# Nanobody design against the ribosomal silencing factor RsfS

RsfS is a bacterial protein that binds the large ribosomal subunit and blocks its joining with the small one. The site used here spanned a β-sheet face, neighbouring loops and a helical stretch near the C-terminus.

Target: MDYLKKESERRQEEKAQINQIVKRIYAVLDDKQAEDIKVIDISEISVLADYFVIAHGRNVSHIDALVDHVEQKLAEDGVFAKHIEKSTDRGWVLMDYSSVIVHIFSEQDRKFYELERIWADGKRIEDVSAL

Starting nanobody: QVQLQESGGGLVQPGGSLRLSCAASGSILWVFEMGWYRQTPGNQRELVATISSNGRTKYADSLKGRFTISRENAENTVYLQMNSLKPEDTAIYYCKYSVLDVRFRRREYWGQGTQVTVSS

Predicted starting complex, target first:
């Protein structure tokens, strides 16, 4: 009983921390004019992550700037990506923050792959501030 | 471990048709792109066609209209329908899958290749 209650409280605190990370990423992307920012809760369809955050930039330089600003801002809170992977044409950057996976695309690659459609069974978060 | 296996190659006369297939096995979270490439002796592999997870296709310009790439959604299987074959299409054909693995890493896998020979 005591172990189960303590584990439940730990999971809720962990979720609250994850939600703060998502809010911070969204705020940075929005402030730096990332386009069409979508947040998808995938926690009921994957045990490996809780959220996808998906956006696109205008060009490679803008994409790089978005990546750099997300990294910089989260580092101020002591949050670091486990892995950052860039595609060869630099039109798709994946940032692995463990429970939060950030995908920053070029518009062309976003339309080509349509990542969010493949994961449509996830819950689209319409109001990130309500997290 | 992901493994790819091509099939459907062989010998065919000019003007004939072949259908290549490629299937994947192993632990894959999402296949976001599948494709076919070909290689002749002494040359680098060249793109033939790709297809995204949502069915959008891209072809090498010289092959448009003769070759059709398609996929079977449920089984992560990709096909290449090759029509009006010419001796210059003789090559080893490779499938390539681009995937997100279960740890959200982008990985690329290649098949072993299947020989296509177009000869009288």
């Amino acid at each position: 009983m005591d172990y189960l209650k303590k584990e439940s409280e730990r999971r809720q605190e962990e979720k609250a921390q994850i939600n703060q990370i998502v809010k911070r990423i969204y705020a940075v992307l929005d402030d730096k004019q990332a386009e069409d920012i979508k947040v998808i809760d995938i926690s009921e369809i994957s045990v490996l992550a809780d959220y996808f955050v998906i956006a696109h930039g205008r060009n490679v330089s803008h994409i790089d700037a978005l990546v750099d600003h997300v990294e910089q801002k989260l580092a101020e809170d002591g949050v670091f990506a486990k892995h950052i992977e860039k595609s060869t044409d630099r039109g798709w950057v994946l940032m692995d923050y463990s429970s939060v996976i950030v995908h920053i695309f070029s518009e062309q690659d976003r339309k080509f792959y349509e990542l969010e459609r493949i994961w449509a069974d996830g819950k689209r978060i319409e109001d990130v501030s309500a997290l | 471990q992901v493994q790819l296996q091509e099939s459907g190659g062989g010998l065919v006369q000019p003007g004939g048709s072949l259908r290549l297939s490629c299937a994947a096995s192993g632990s894959i979270l999402w296949v976001f792109e599948m494709g076919w490439y070909r290689q002749t002796p002494g040359n680098q592999r060249e793109l033939v066609a790709t297809i995204s997870s949502n069915g959008r296709t891209k072809y090498a310009d010289s092959l448009k209209g003769r070759f059709t790439i398609s996929r079977e959604n449920a089984e992560n299987t990709v096909y290449l329908q090759m029509n009006s074959l010419k001796p210059e299409d003789t090559a080893i054909y490779y499938c390539k899958y681009s995937v997100l693995d279960v740890r959200f890493r982008r990985r690329e896998y290649w098949g072993q290749g299947t020989q296509v020979t177009v000869s009288s």

Numbering ran sequentially along each chain, without an antibody scheme. Every verdict on binding came from evaluating a predicted interface, so neither structures nor outcomes were measured.

Initially, the nanobody's CDR1 and CDR2 lay mainly against the target's helical stretch, including Phe112 and Tyr113, while CDR3 reached across the sheet. Each mutant carried one swap in the nanobody and was compared with the baseline, the best design up to that point.

## Around the target's Trp92

With Phe32→Asn in CDR1, computed binding went down. Phe32 had rested against the target's Trp92 and Tyr113, and a small polar amide was probably a poor partner for those rings. The mutant could not be docked reliably, so its contacts were unknown.

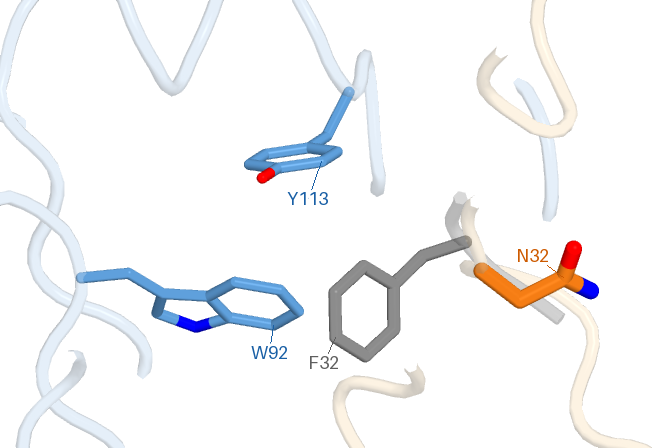
Phe32→Asn overlaid on the earlier design's pose, with the old side chain gray, the new one orange and target residues Trp92 and Tyr113 blue. These views use one predicted model apiece and draw its polar contacts as dashes; the text goes by what most predictions agree on, which may be fewer bonds.

The CDR3 mutant Arg106→Tyr was expected to be a weaker binder. Arg106 had formed a salt bridge with the target's Glu85, hydrogen-bonded to the Lys86 backbone and lain along Ser87 and Trp92. Tyrosine lacked the charge for that bridge, a plausible cause, although the mutant's placement was too uncertain to check.

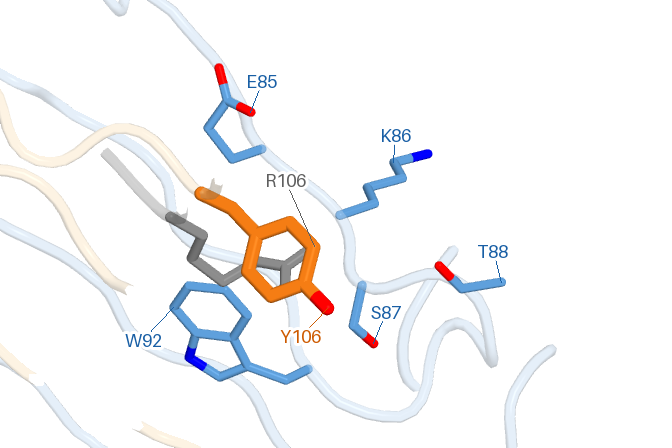
Arg106→Tyr with target residues Glu85, Lys86, Ser87 and Trp92.

## The Phe112 and Tyr113 surface

Glu33→Met in CDR1 was predicted to boost binding and became part of the baseline. Glu33 had sat against the target's Phe112 and Tyr113. Methionine touched only Phe112, and the nanobody's Ser52 lost its hydrogen bond to that residue's backbone. The benefit may have come from replacing a carboxylate, costly to strip of water, with a nonpolar chain beside an aromatic ring.

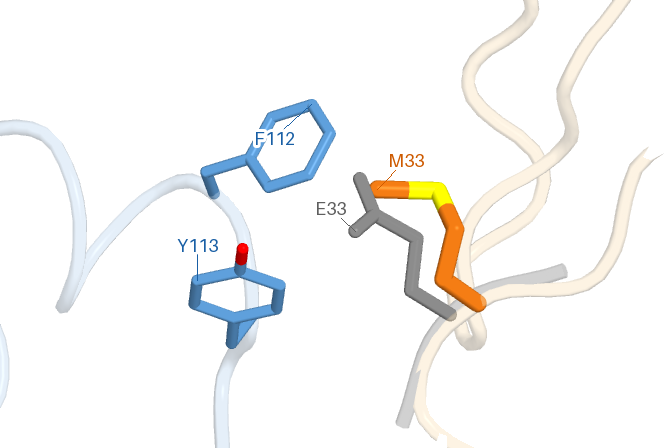
Glu33→Met with target residues Phe112 and Tyr113.

Phe32→Leu left computed binding about level and was not adopted. Leucine met the target's Trp92 and Tyr113 as phenylalanine had, suggesting that an aliphatic side chain could serve here. The nanobody's Leu100 gained contact with Leu115, while its Trp30 came off Tyr113 and its Arg56 off Phe112.

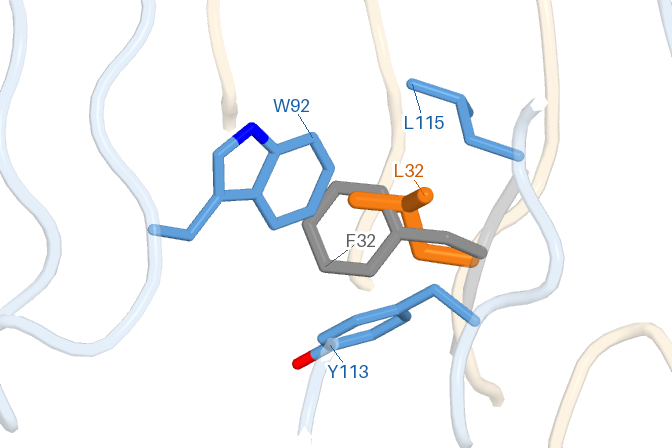
Phe32→Leu with target residues Trp92, Tyr113 and Leu115.

Arg56→Ser in CDR2 was expected to help, and the baseline took it on. Arginine had supplied a salt bridge to the target's Glu114, hydrogen bonds to the Lys111 and Phe112 backbones, and packing against Phe112. Serine only grazed Phe112, though the nanobody's Asn54 picked up a bond to the Lys111 backbone. These contacts did not readily explain the gain.

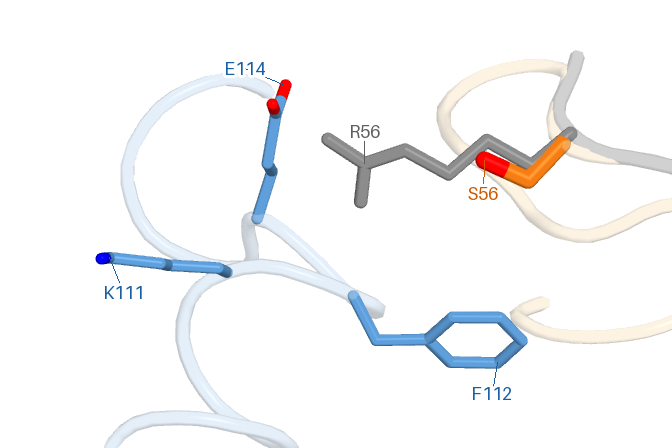
Arg56→Ser with target residues Lys111, Phe112 and Glu114.

## The Phe52 pocket and the Tyr113 backbone

Computed binding went down sharply with Phe104→Leu in CDR3. Phe104 had occupied a hydrophobic pocket formed by the target's Leu48, Ala49, Phe52 and Ile101. No dependable binding arrangement emerged for the mutant. Leucine, though also nonpolar, presumably could not fill the space as a flat ring did.

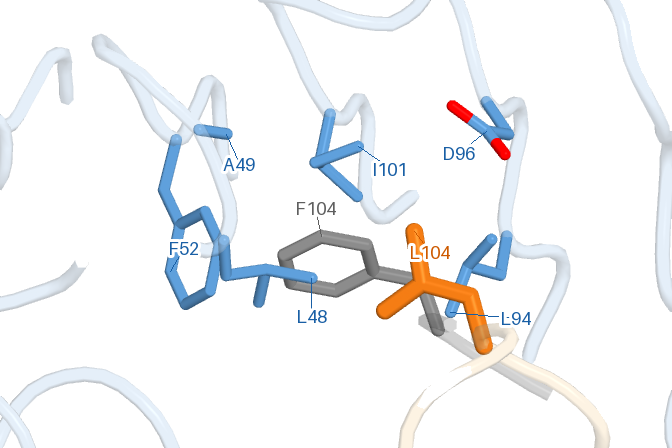
Phe104→Leu with target residues Leu48, Ala49, Phe52 and Ile101.

Ser53→Thr in CDR2 made little difference to predicted binding, and serine stayed. Both residues hydrogen-bonded to the backbone of the target's Tyr113, so the extra methyl group appeared to be tolerated.

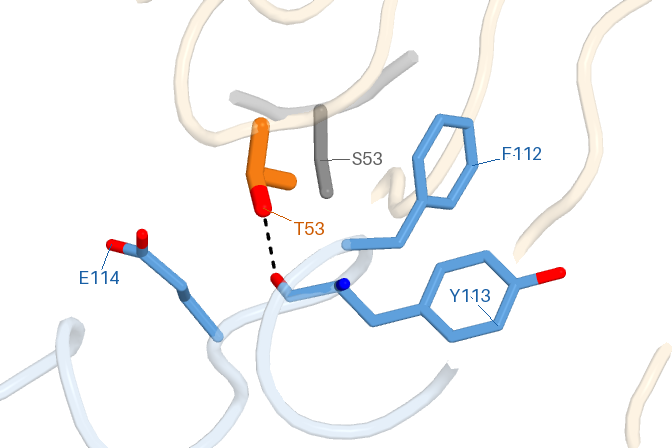
Ser53→Thr with target residues Phe112, Tyr113 and Glu114.

Ser53→Lys was expected to hurt badly. Lysine lost the bond to the target's Tyr113 and found no lasting partner, and the nanobody's Trp30 slipped off Trp92 and Tyr113. New CDR3 contacts, including bonds from Arg103 to the target's Leu48 and Ser98 backbones, did not compensate. A long, charged chain seemed unable to replace a short hydroxyl.

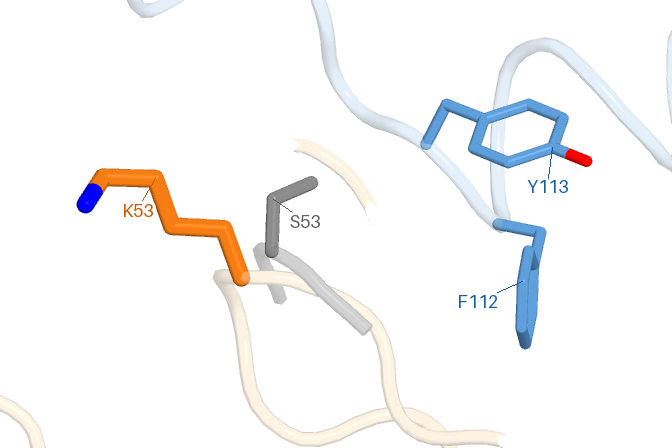
Ser53→Lys with target residues Phe112 and Tyr113.

Phe104→Lys was predicted to diminish binding greatly. Lysine formed a salt bridge with the target's Asp96 and hydrogen bonds to the Leu48 and Ser98 backbones, but no longer touched Ala49 or Phe52. The nanobody's Arg105 also lost its own bridge to Asp96. In effect, the mutant seemed to give up pocket filling for a charge pair the design already had.

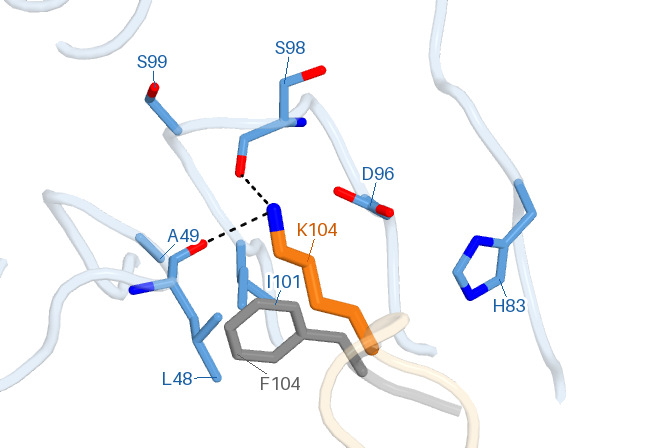
Phe104→Lys with target residues Leu48, Ala49, Asp96, Ser98 and Ile101.

The Phe32→His mutant was expected to be a much weaker binder. Histidine still lay against the target's Trp92 and Tyr113. The nanobody's Trp30 lost contact with Tyr113, but that had also happened harmlessly with Leu32. Polarity was the likelier problem, since both asparagine and histidine fared poorly where leucine did not.

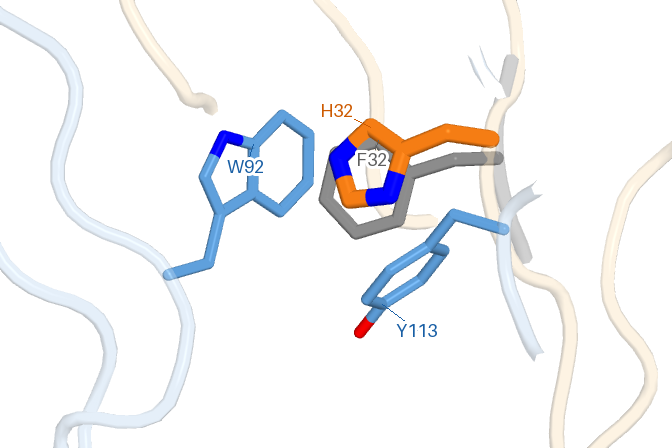
Phe32→His with target residues Trp92 and Tyr113.

Ser53→Glu also sent computed binding down. Glutamate leaned on the target's Ile118 but lacked the hydrogen bond to the Tyr113 backbone, and the nanobody's Trp30 again left Tyr113. With either charge unfavorable and threonine tolerated, position 53 appeared to need a small hydrogen-bond donor.

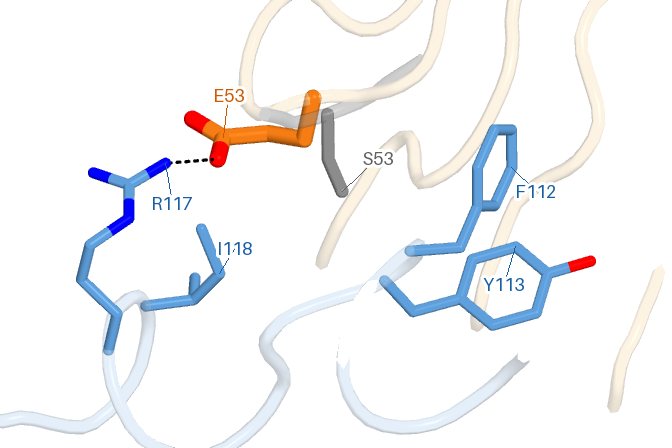
Ser53→Glu with target residues Phe112, Tyr113, Arg117 and Ile118.

## CDR3 along the sheet

Arg106→Thr was predicted to diminish binding. Threonine hydrogen-bonded to the target's Glu85 and kept touching Trp92, but lost the salt bridge, the Ser87 contact and arginine's bonds to the Glu85 and Trp92 backbones. A few contacts shifted elsewhere too. Together with the tyrosine result, this suggested that arginine's charge and reach mattered.

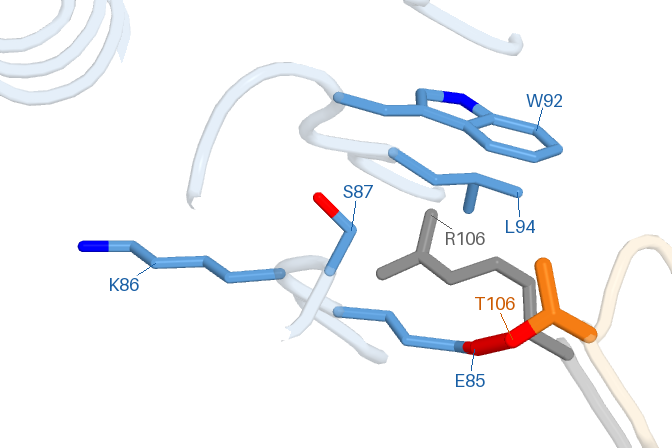
Arg106→Thr with target residues Glu85, Lys86, Ser87 and Trp92.

Phe104→Tyr was expected to hurt severely. The added hydroxyl bonded to the target's Ser46, and the ring kept Ala49, Phe52 and Ile101, trading Leu48 for Trp119. Across the interface, the nanobody's Trp30 lost Trp92 and Tyr113. Accommodating even one extra polar group may have shifted the ring from its best position.

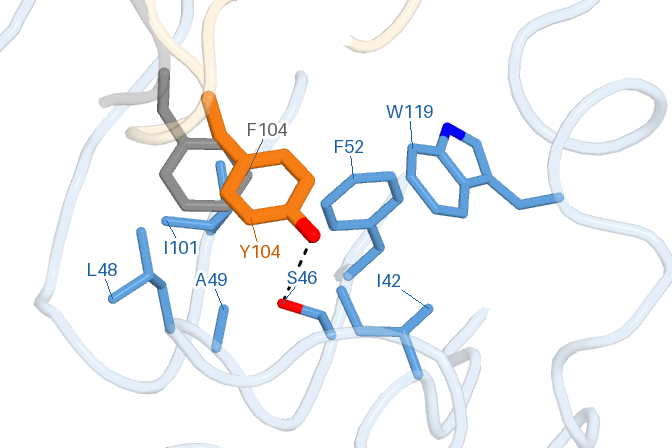
Phe104→Tyr with target residues Ser46, Leu48, Ala49, Phe52, Ile101 and Trp119.

Computed binding dropped with Arg105→Lys. Lysine retained contact with the target's His83 and added Glu85, and the backbone of the nanobody's Phe104 gained a bond to His83, but the salt bridge to Asp96 disappeared. Positive charge alone was apparently insufficient without arginine's longer, forked tip.

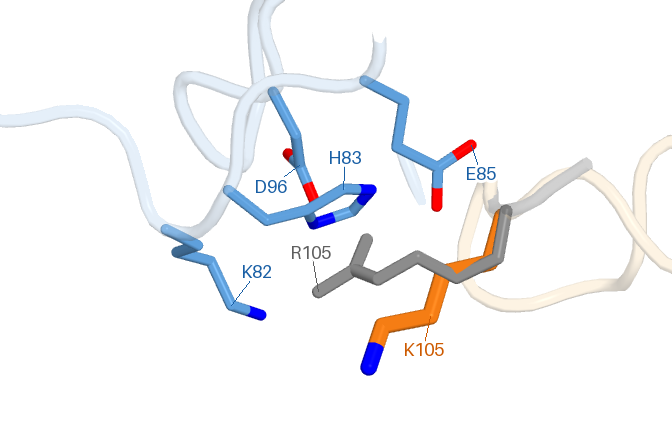
Arg105→Lys with target residues Lys82, His83, Glu85 and Asp96.

## Packing between the sheet and the helix

Phe32→Leu, now on the baseline carrying Ser56, was predicted to boost binding and was kept. Leucine again met the target's Trp92 and Tyr113. The nanobody's Trp30 exchanged its packing on those rings for contact with Arg117 and a hydrogen bond to the Tyr113 backbone, and its Leu29 reached Ile118. Only position 56 differed from the earlier, neutral attempt, so the smaller residue there may have let CDR1 settle differently.

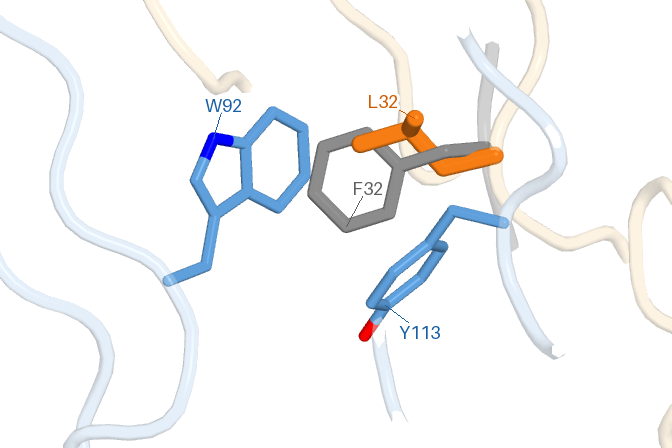
Phe32→Leu with target residues Trp92 and Tyr113.

Leu100→Phe in CDR3 was expected to give a weaker binder. Leucine had touched only the target's Leu115, whereas phenylalanine also reached Phe52, Trp92, Leu94 and His103. The wider contact did not explain the decline, though crowding was possible.

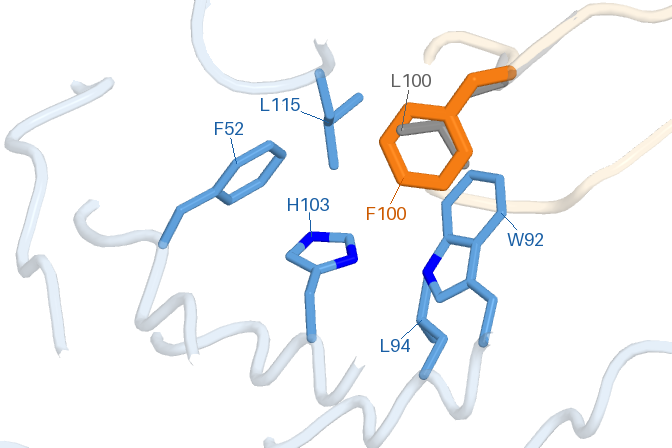
Leu100→Phe with target residues Phe52, Trp92, Leu94, His103 and Leu115.

With Phe104→Trp, computed binding went down steeply. The larger ring kept most of the target's pocket and reached Leu94 and Trp119, but lost Ile42. The nanobody's Leu100 came off Leu115 and its Trp30 off Glu114, although its Ser52 regained a bond to the Phe112 backbone. Given the other swaps here, the pocket seemed closely matched to phenylalanine's size and shape.

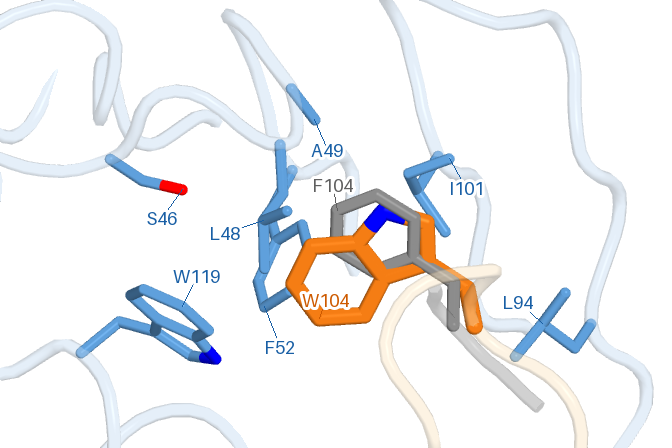
Phe104→Trp with target residues Leu48, Ala49, Phe52, Leu94, Ile101 and Trp119.

## The whole interface

The best design carried Phe32→Leu/Glu33→Met/Arg56→Ser. It was expected to be a much stronger binder than the starting nanobody, although confidence in its modelled interface was only moderate.

Final nanobody: QVQLQESGGGLVQPGGSLRLSCAASGSILWVLMMGWYRQTPGNQRELVATISSNGSTKYADSLKGRFTISRENAENTVYLQMNSLKPEDTAIYYCKYSVLDVRFRRREYWGQGTQVTVSS

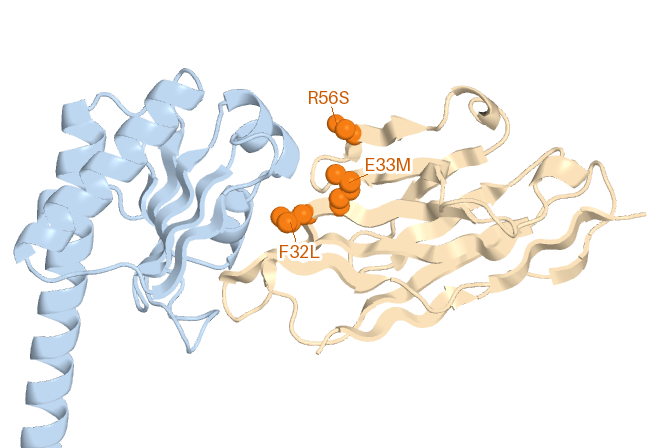
The final complex, with the target pale blue, the nanobody pale orange and the side chains changed from the start shown as orange spheres.

On the sheet side, the predictions favored phenylalanine at nanobody position 104, filling the target's pocket of Ile42, Leu48, Ala49, Phe52 and Ile101. Smaller, larger, hydroxylated and charged replacements all fared much worse. They also favored arginines at 105 and 106, paired with the target's Asp96 and Glu85, and leucine over phenylalanine at 100.

On the helix side, they favored nonpolar residues against the target's aromatic rings: Met33 on Phe112, and Leu32 on Trp92 and Tyr113. Position 53 suited serine or threonine bonded to the Tyr113 backbone, and position 56 suited serine over arginine. The nanobody's Trp30 and Asn54 also made extensive contacts here but were never varied.

The changes to avoid, by these predictions, were polar residues at 32, long charged ones at 53, and replacing the side chains at 104 to 106. Extra contacts or a new salt bridge were not, on their own, a reliable sign of better computed binding.